# Editing an antibody Fv against a Natrinema output domain

Target, a halobacterial output domain-containing protein from Natrinema (possibly one domain of it): MTRHDGTSTANSPGDGSDSEPYTARYDWDGTDLPSSSIVRTVAAVTGMEPADMRPLYDVVDAEAVDRLFTRTRGRARPERLSFRFEDCDVTVHGDGRVVVAV

Starting Fv: VH: QVQLVQSGAEVKKPGASVKVSCKASGYTFTNLFINWVRQATGQGLEWMGWMILDDDDTGYAQKFQGRVTMTRNTSISTAYMELSSLRSEDTAVYYCARNLFLIISKSGDDIGVWGQGTTVTVSS VL: QSVLTQPPSVSAAPGQKVTISCSGSSSNIGSYKVYWYQQLPGTAPKLLIYSNNKRPSGIPDRFSGSKSGTSATLGITGLQTGDEADYYCGTWDGSLDLQGVFGGGTKLTVL

This is the structural model for those sequences.
């Protein structure tokens, strides 16, 4: 079952989690998009409001990332794609995980 | 600064294969999204495909599907593009480019970096 | 030929302004960010504009980009003889699987 908000009640985000990456799970076969999922997950980890974050499209072509994971049309979905966003290491996985390490 | 250094020029006969290398240096811990682009003499740029260097994931241009294979050796930060069944029309300069059409880093040094190009000449 | 259409050439005098158009469709420019590349003679292409209208570090503000609907435009003001080059627009096309596409290129001559 995909969690629509994309944030599990796993590790407390923010100041105490330096020893372990935060993972949220989404459903790329459902209605979830990597672009919104990344923003939501990084906001949860950093404690920032989305309005205070840099736009994701300044870092990555969000529409292309969404297409890579959600509309594959016979192409294998990427196993993972990593980049830096808001001083975090962000990894988007083909299996639906968004992993954020500070 | 981030650099992409490609292998040297190749001369091939029709029907052979060529394998061009692209070594990345000066990058930080970020995923490398490598694209291959070619340019025949006096012609425009032609996209060939992409590869994510951390894993086996590739996306090939339809025109080259079945003739192109992109691989990597992560221990030496090197991407490869192999084009088989060469024809005279494949004579071109072959470029690798990091983060073409997909910005993955905010550093100006990382955005839009191209290799120097590898000339491949196919003649009988 | 090219999925994205550019004029084959443009020219203007030093100090003047020129624009270079790039026409596409809803499956490419209408959906994805546009990039511009400068290719000086005998060299690899160099990124000039990314994400429609942003300049990498080191690119002067006399280079600008914009996008409207299914078209994109590169603007160059204060033309210098060193601006003579081929200019390419590029983006993703999603009509089938995600494919990279370029315009046919525009040769800029500074008279």
């Amino acid at each position: 079952m995909t969690r629509h908000d994309g944030t599990s009640t796993a590790n407390s985000p923010g100041d105490g989690s330096d020893s372990e990456p935060y993972t949220a799970r989404y459903d790329w076969d459902g209605t979830d998009l990597p672009s919104s999922s990344i923003v939501r997950t990084v906001a949860a980890v950093t404690g920032m409001e989305p309005a205070d974050m840099r736009p994701l499209y300044d870092v990555v072509d969000a529409e292309a990332v969404d297409r890579l994971f959600t509309r594959t049309r016979g192409r294998a979905r990427p196993e993972r794609l990593s980049f830096r966003f808001e001083d975090c290491d962000v990894t988007v996985h083909g299996d639906g995980r968004v992993v954020v390490a500070v | 600064q981030v650099q992409l250094v490609q292998s040297g020029a190749e001369v091939k006969k029709p029907g052979a294969s060529v394998k061009v290398s692209c070594k990345a240096s000066g990058y930080t811990f970020t995923n490398l999204f490598i694209n291959w682009v070619r340019q025949a003499t006096g012609q425009g740029l032609e996209w060939m495909g992409w590869m994510i260097l951390d894993d086996d994931d590739t996306g090939y241009a339809q025109k080259f599907q079945g003739r192109v294979t992109m691989t990597r050796n992560t221990s030496i930060s090197t991407a490869y593009m192999e084009l088989s069944s060469l024809r005279s029309e494949d004579t071109a300069v072959y470029y690798c480019a990091r983060n073409l059409f997909l910005i993955i880093s905010k550093s100006g040094d990382d955005i839009g970096v191209w290799g120097q190009g590898t000339t491949v000449t196919v003649s009988s | 030929q090219s999925v994205l259409t550019q004029p084959p050439s443009v020219s203007a005098a030093p100090g003047q302004k020129v624009t270079i158009s790039c026409s596409g469709s809803s499956s490419n420019i209408g959906s994805y960010k546009v990039y511009w590349y400068q290719q000086l003679p005998g060299t690899a292409p160099k990124l000039l504009i990314y994400s429609n209208n942003k300049r990498p570090s080191g690119i002067p503000d006399r280079f600008s980009g914009s996008k409207s609907g299914t078209s994109a435009t590169l603007g160059i003001t204060g033309l210098q003889t060193g601006d003579e080059a081929d200019y390419y627009c590029g983006t993703w096309d999603g009509s089938l699987d995600l494919q990279g596409v370029f315009g046919g290129g525009t040769k800029l001559t500074v008279l």

The site spanned helical residues between Tyr57 and Leu68, loop residues including Val60, Asp61 and much of Arg71 to Glu79, and a strand from Arg80 to Phe83. Binder residues carry H: or L: for the heavy or light chain, target residues have no prefix, and numbering is sequential along each chain. All structures and binding outcomes here were computed, and none came from an experiment.

Each trial was made from, and compared with, the baseline: the best design up to that point.

## The light-chain loops and CDR-H1

Trial 1, L:D97Q, gave a predicted loss. L:Asp97 had formed a salt bridge with Arg75, which neutral glutamine could not replace. That was the likely cost, although the variant could not be placed reliably on the target.

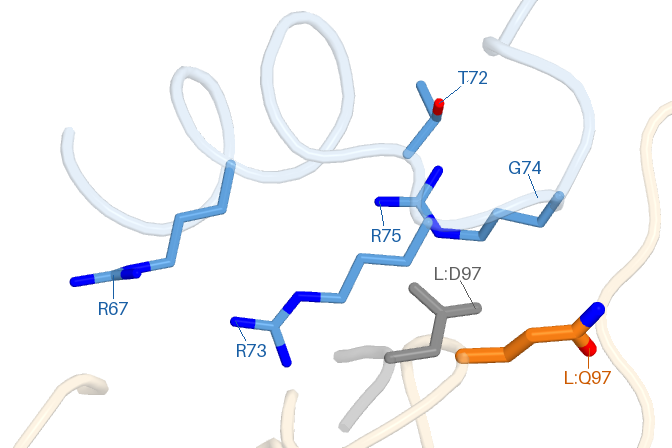
L:D97Q, with the old side chain in gray, the new one in orange, and target residues Arg67, Thr72, Arg73 and Arg75 in blue. Throughout, dashed lines are the polar contacts of just the one model drawn; only those that persist from model to model count as bonds in the text.

In trial 2, H:N31D left computed binding about the same and was not kept. The asparagine had rested against Ser82, whereas the aspartate lay against Arg80, apparently an even trade.

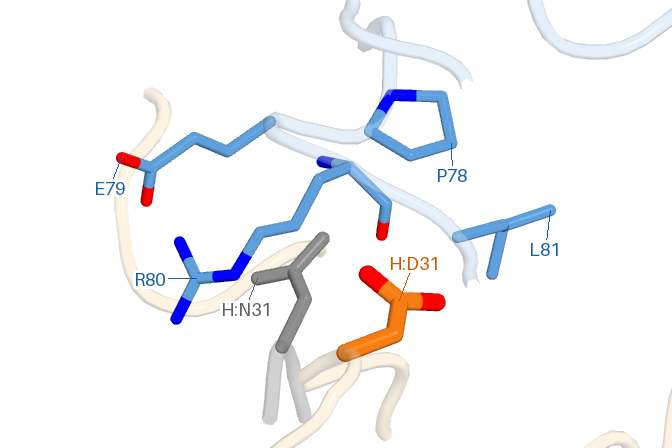
H:N31D near Pro78, Glu79, Arg80 and Leu81, with the old binder laid onto the new pose.

L:G94W, in trial 3, was computed to be unfavorable. The backbone of L:Gly94 had hydrogen-bonded to Arg67. The new contacts were uncertain, but a bulky indole may have crowded or reshaped the loop.

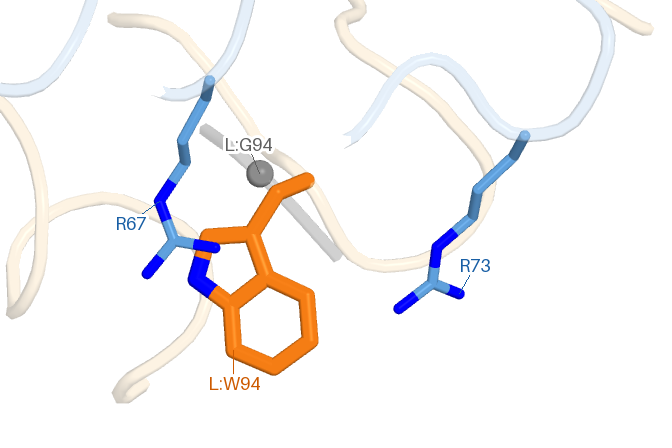
L:G94W beside Arg67 and Arg73.

With L:K33N in trial 4, computed binding went down. L:Lys33 had lain against Asp61, and asparagine perhaps lacked the reach to cover that surface. No dependable pose emerged to confirm this.

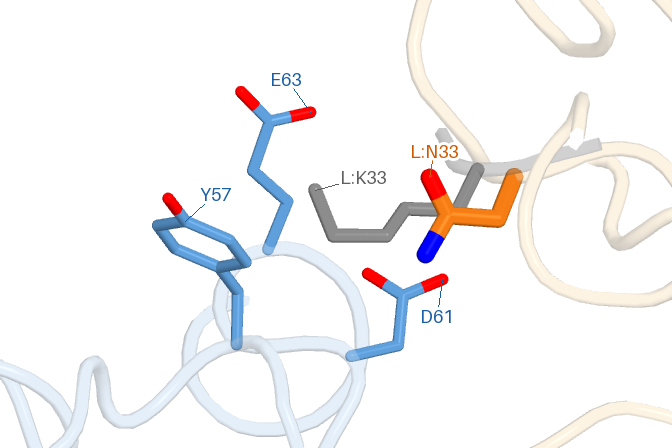
L:K33N with Tyr57, Asp61 and Glu63.

## The helical face and its edges

Trial 5, H:L102E, brought a predicted loss. H:Leu102 had sat against Asp61 and Leu81. The variant's position was unresolved, but a carboxylate would probably fit poorly between an acid and a hydrophobic side chain.

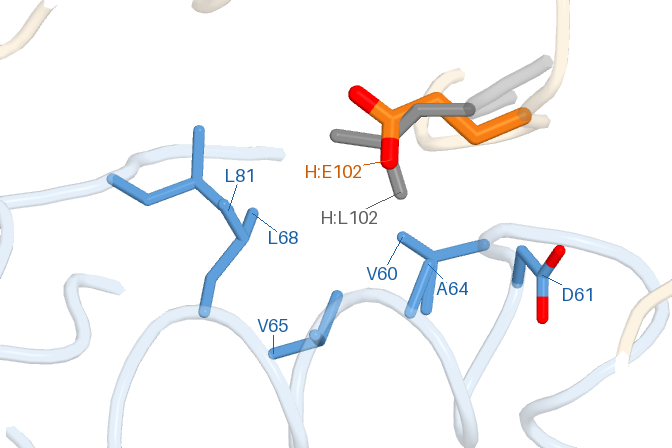
H:L102E laid onto the earlier pose, near Asp61, Ala64, Leu68 and Leu81.

Trial 6 paired L:S51D with L:D97S, and computed binding fell. L:Ser51 had only grazed Tyr57, while L:Asp97 had held the Arg75 salt bridge. Losing that bridge would agree with trial 1, but the edits were not separated and the new contacts were unclear.

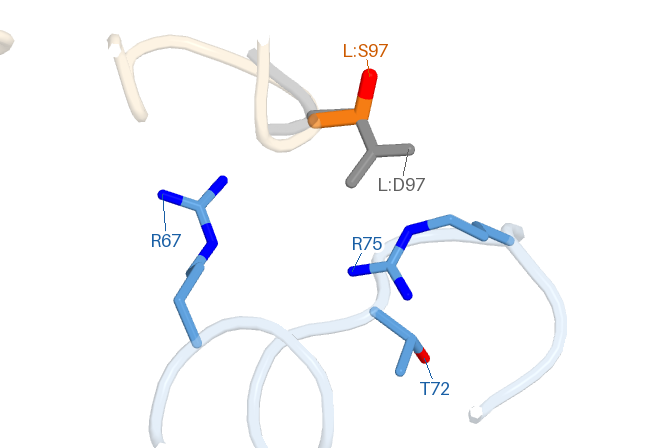
L:D97S laid onto the earlier pose, near Arg67, Thr72 and Arg75.

In trial 7, L:Y32Q was computed to be unfavorable. L:Tyr32 had covered Glu63 and Ala64 on the helix. No reliable complex was obtained, and flexible glutamine may have been a poor substitute for a flat ring.

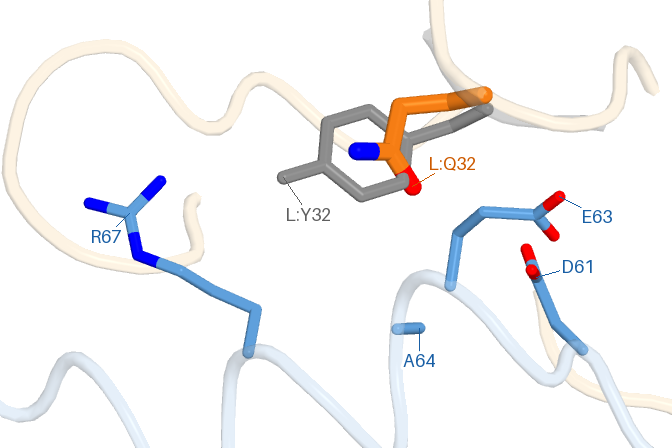
L:Y32Q laid onto the earlier pose, near Asp61, Glu63, Ala64 and Arg67.

H:L102Y lowered computed binding in trial 8. Tyrosine may have been too large for the leucine's place against Asp61 and Leu81, though its placement was uncertain. Together with trial 5, this suggested a need for a nonpolar side chain of moderate size.

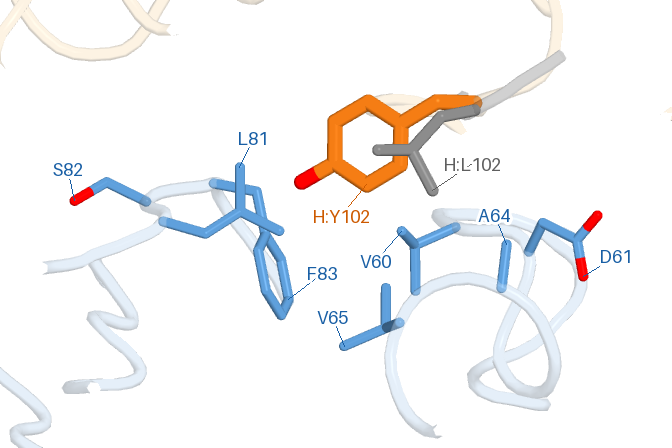
H:L102Y laid onto the earlier pose, near Asp61, Ala64, Leu81 and Phe83.

Trial 9, L:Y32T, produced a predicted loss. Short, branched threonine probably could not span Glu63 and Ala64 as tyrosine had, but the model was too uncertain to show it.

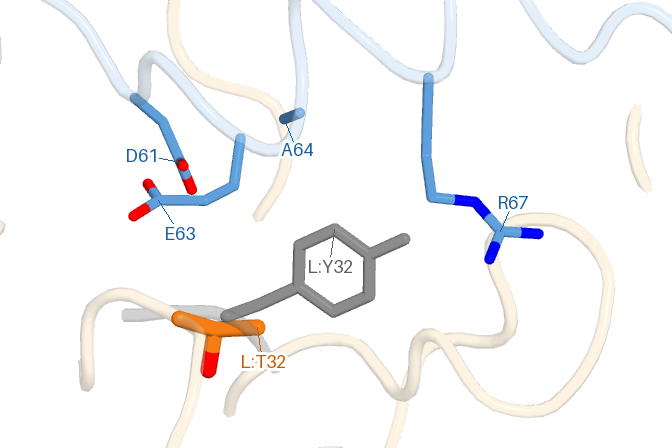
L:Y32T with Asp61, Glu63, Ala64 and Arg67.

After L:G94R in trial 10, computed binding dropped. The edit put a positive charge where glycine had bonded to Arg67, and left the pose in doubt. Since neutral tryptophan had also lost ground, bulk or reduced backbone freedom was a likelier shared cause than repulsion.

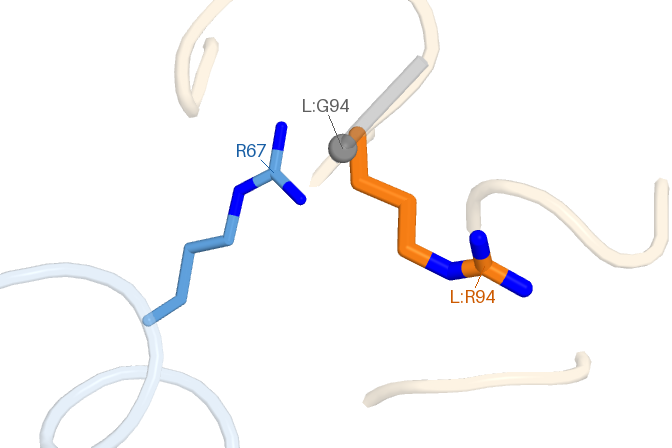
L:G94R beside Arg67.

Trial 11, L:Y32R, was computed to be unfavorable. Arginine might have paired with Glu63, but no trustworthy pose supported that. Opposite charge apparently did not make up for the ring's packing.

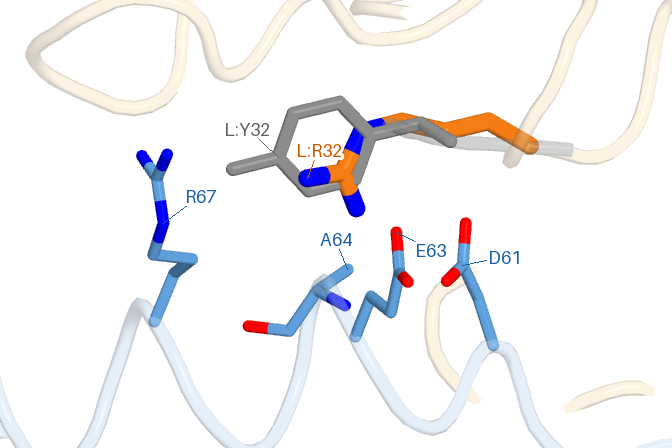
L:Y32R with Asp61, Glu63, Ala64 and Arg67.

L:Y32N gave a predicted loss in trial 12, with its contacts unresolved. Glutamine, threonine, arginine and asparagine differed in length and charge but all lacked an aromatic ring, which pointed to the ring as the useful feature against Glu63 and Ala64.

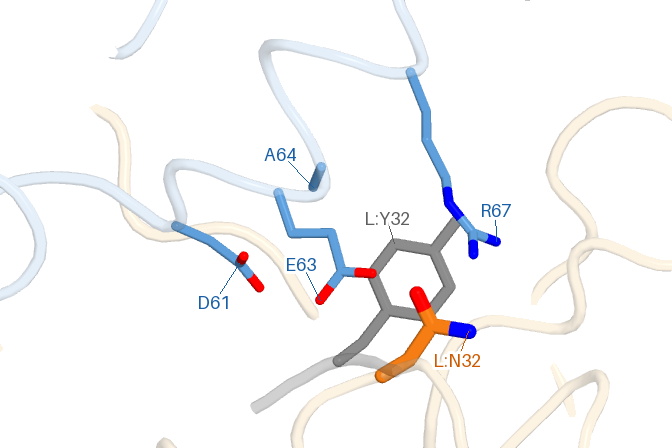
L:Y32N with Asp61, Glu63, Ala64 and Arg67.

## The strand edge and the arginine-rich loop

In trial 13, H:D54Y sent computed binding down. H:Asp54 had hydrogen-bonded to Arg80 through its backbone. The variant had no well-defined pose, but removing a negative charge near that arginine plausibly mattered.

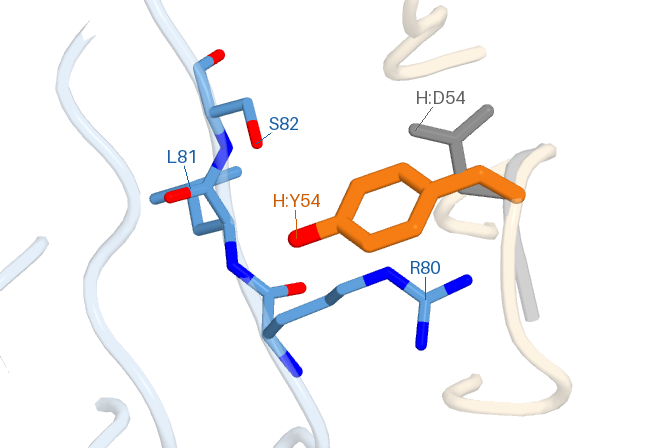
H:D54Y laid onto the earlier pose, near Arg80, Leu81 and Ser82.

Trial 14 combined H:D55Y with L:Y32F for a predicted gain, and both entered the baseline. H:Asp55 had sat close to the like charge of Glu79, whereas H:Tyr55 lay against Glu79 and Arg80 and hydrogen-bonded to the latter. L:Phe32 kept the ring over Glu63 and Ala64 and also touched Arg67. Relief of repulsion was a plausible reason, but neither edit was tested alone.

Elsewhere, hydrogen bonds formed from H:Asn31 to the Ser82 backbone, from L:Lys33 to the Tyr57 backbone, and between the backbones of H:Ile103 and Asp61. The backbone bonds from H:Asp54 to Arg80 and from H:Ile104 to Val59 disappeared, as did a salt bridge between L:Lys54 and Asp58.

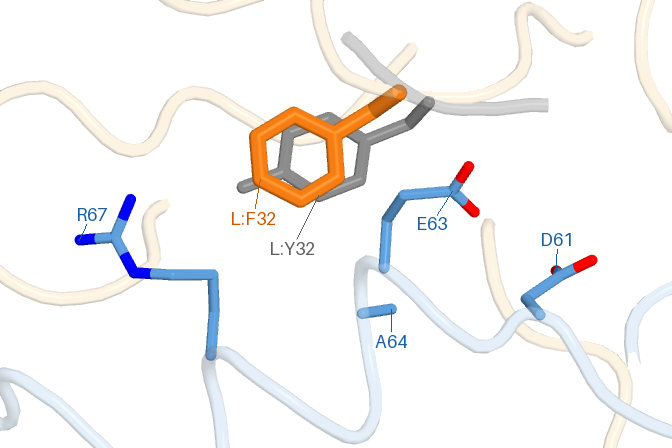
L:Y32F with Asp61, Glu63, Ala64 and Arg67.

With L:L96D in trial 15, computed binding went up, and the edit was kept. Like the leucine, L:Asp96 touched Arg73 and bonded to Arg67 through its backbone, but it added a salt bridge with Arg73. A second acid facing this basic loop probably explained the gain.

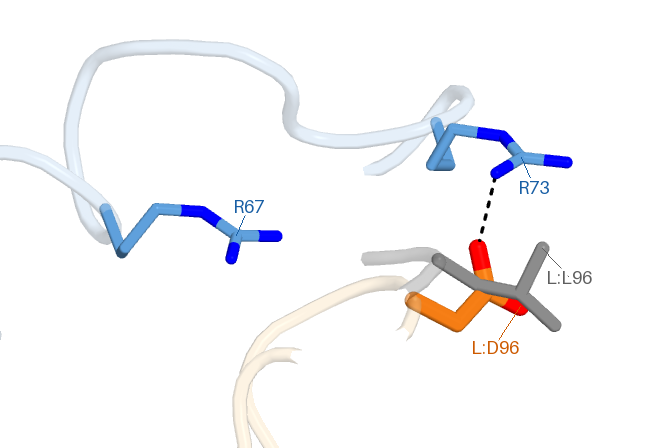
L:L96D beside Arg67 and Arg73.

Trial 16, H:D57S, was computed to be favorable and was carried forward. H:Asp57 had packed against Pro78 and hydrogen-bonded to the Glu79 backbone, while serine only brushed Ala76, Arg77 and Pro78, so its own contacts did not explain the result. Nearby, H:Tyr55 gained contact with Pro78 and moved its hydrogen bond to the Arg80 backbone, and further off H:Ile103 settled against Asp61. A small neutral residue may have let the tyrosine seat better, or eased repulsion near Glu79.

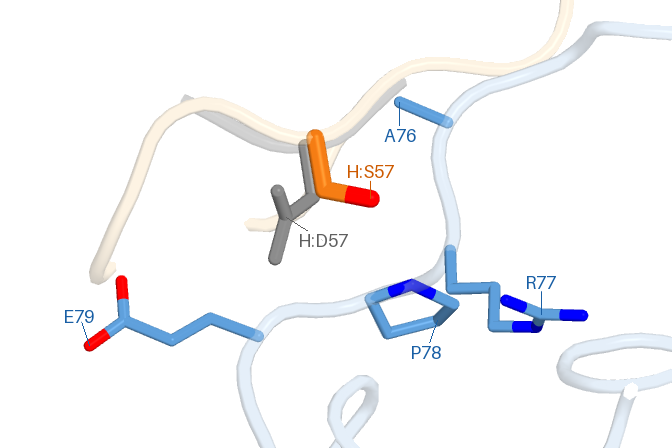
H:D57S with Ala76, Arg77, Pro78 and Glu79.

## The patch around Tyr57 and Asp61

In trial 17, L:K33F yielded a predicted gain and joined the baseline. By then, L:Lys33 had a salt bridge with Asp61 and hydrogen bonds to the Tyr57 and Val60 backbones. Phenylalanine instead packed against all three and bonded to Asp61 through its own backbone. H:Leu102 regained contact with Leu81 as H:Phe33 lost it, L:Lys54 bonded to the Asp58 backbone, and H:Ile103 lost its hydrogen bonds to Asp61. Broad packing seemed worth more here than charge, and the asparagine of trial 4 would have supplied neither.

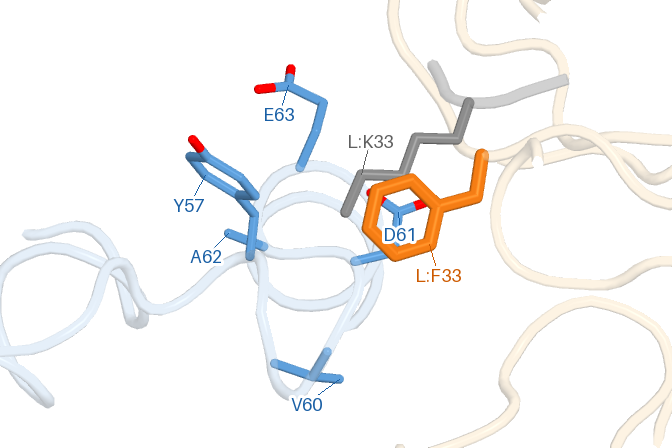
L:K33F with Tyr57, Val60, Asp61, Ala62 and Glu63.

Trial 18 made L:F33K and L:D96S together, and computed binding went down, so neither was kept. Lysine recovered its polar contacts, H:Ile103 bonded to Asp61 again, and Leu81 passed from H:Leu102 back to H:Phe33. L:Ser96 retained the backbone bond to Arg67 but lost Arg73. Trials 15 and 17 suggested that both edits contributed, in unknown shares.

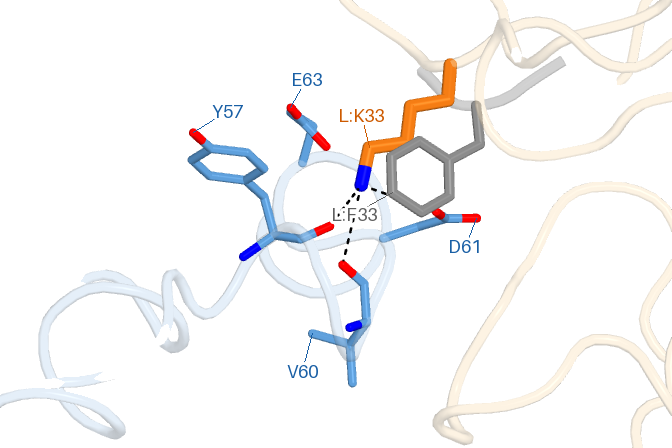
L:F33K with Tyr57, Val60, Asp61 and Glu63.

## The whole interface

The best design came from trial 17 and carried H:D55Y, H:D57S, L:Y32F, L:K33F and L:L96D. Its predicted binding was far better than that of the starting Fv, and its interface was modelled with confidence.

Final Fv: VH: QVQLVQSGAEVKKPGASVKVSCKASGYTFTNLFINWVRQATGQGLEWMGWMILDYDSTGYAQKFQGRVTMTRNTSISTAYMELSSLRSEDTAVYYCARNLFLIISKSGDDIGVWGQGTTVTVSS VL: QSVLTQPPSVSAAPGQKVTISCSGSSSNIGSFFVYWYQQLPGTAPKLLIYSNNKRPSGIPDRFSGSKSGTSATLGITGLQTGDEADYYCGTWDGSDDLQGVFGGGTKLTVL

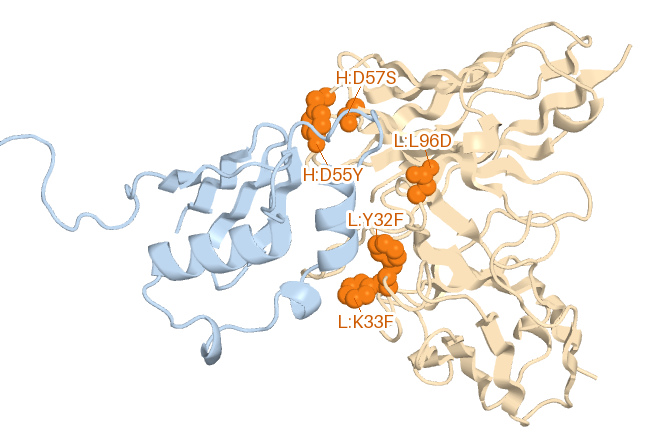
The final complex, with the target in pale blue, the binder in pale orange and the side chains that differ from the start as orange spheres.

On the helical face, the predictions favored aromatic rings: L:Phe32 over Glu63, Ala64 and Arg67, and L:Phe33 over Tyr57, Val60 and Asp61. They also favored the medium-sized, nonpolar H:Leu102 against Leu81. H:Phe33, H:Trp50 and L:Leu98 surrounded Leu68, and H:Ile104 met Phe83, though these positions were never varied.

Acids were favored where they faced arginines, with L:Asp96 at Arg73, L:Asp97 at Arg75 and H:Asp54 at Arg80 all forming salt bridges in the final model. Near Pro78 and Glu79, the preferred design used the neutral H:Tyr55 and the small H:Ser57.

The predictions argued against replacing L:Gly94 with a large residue, giving up either CDR-L1 ring, putting an acid or a bulky ring in place of H:Leu102, or removing the acids that faced arginines.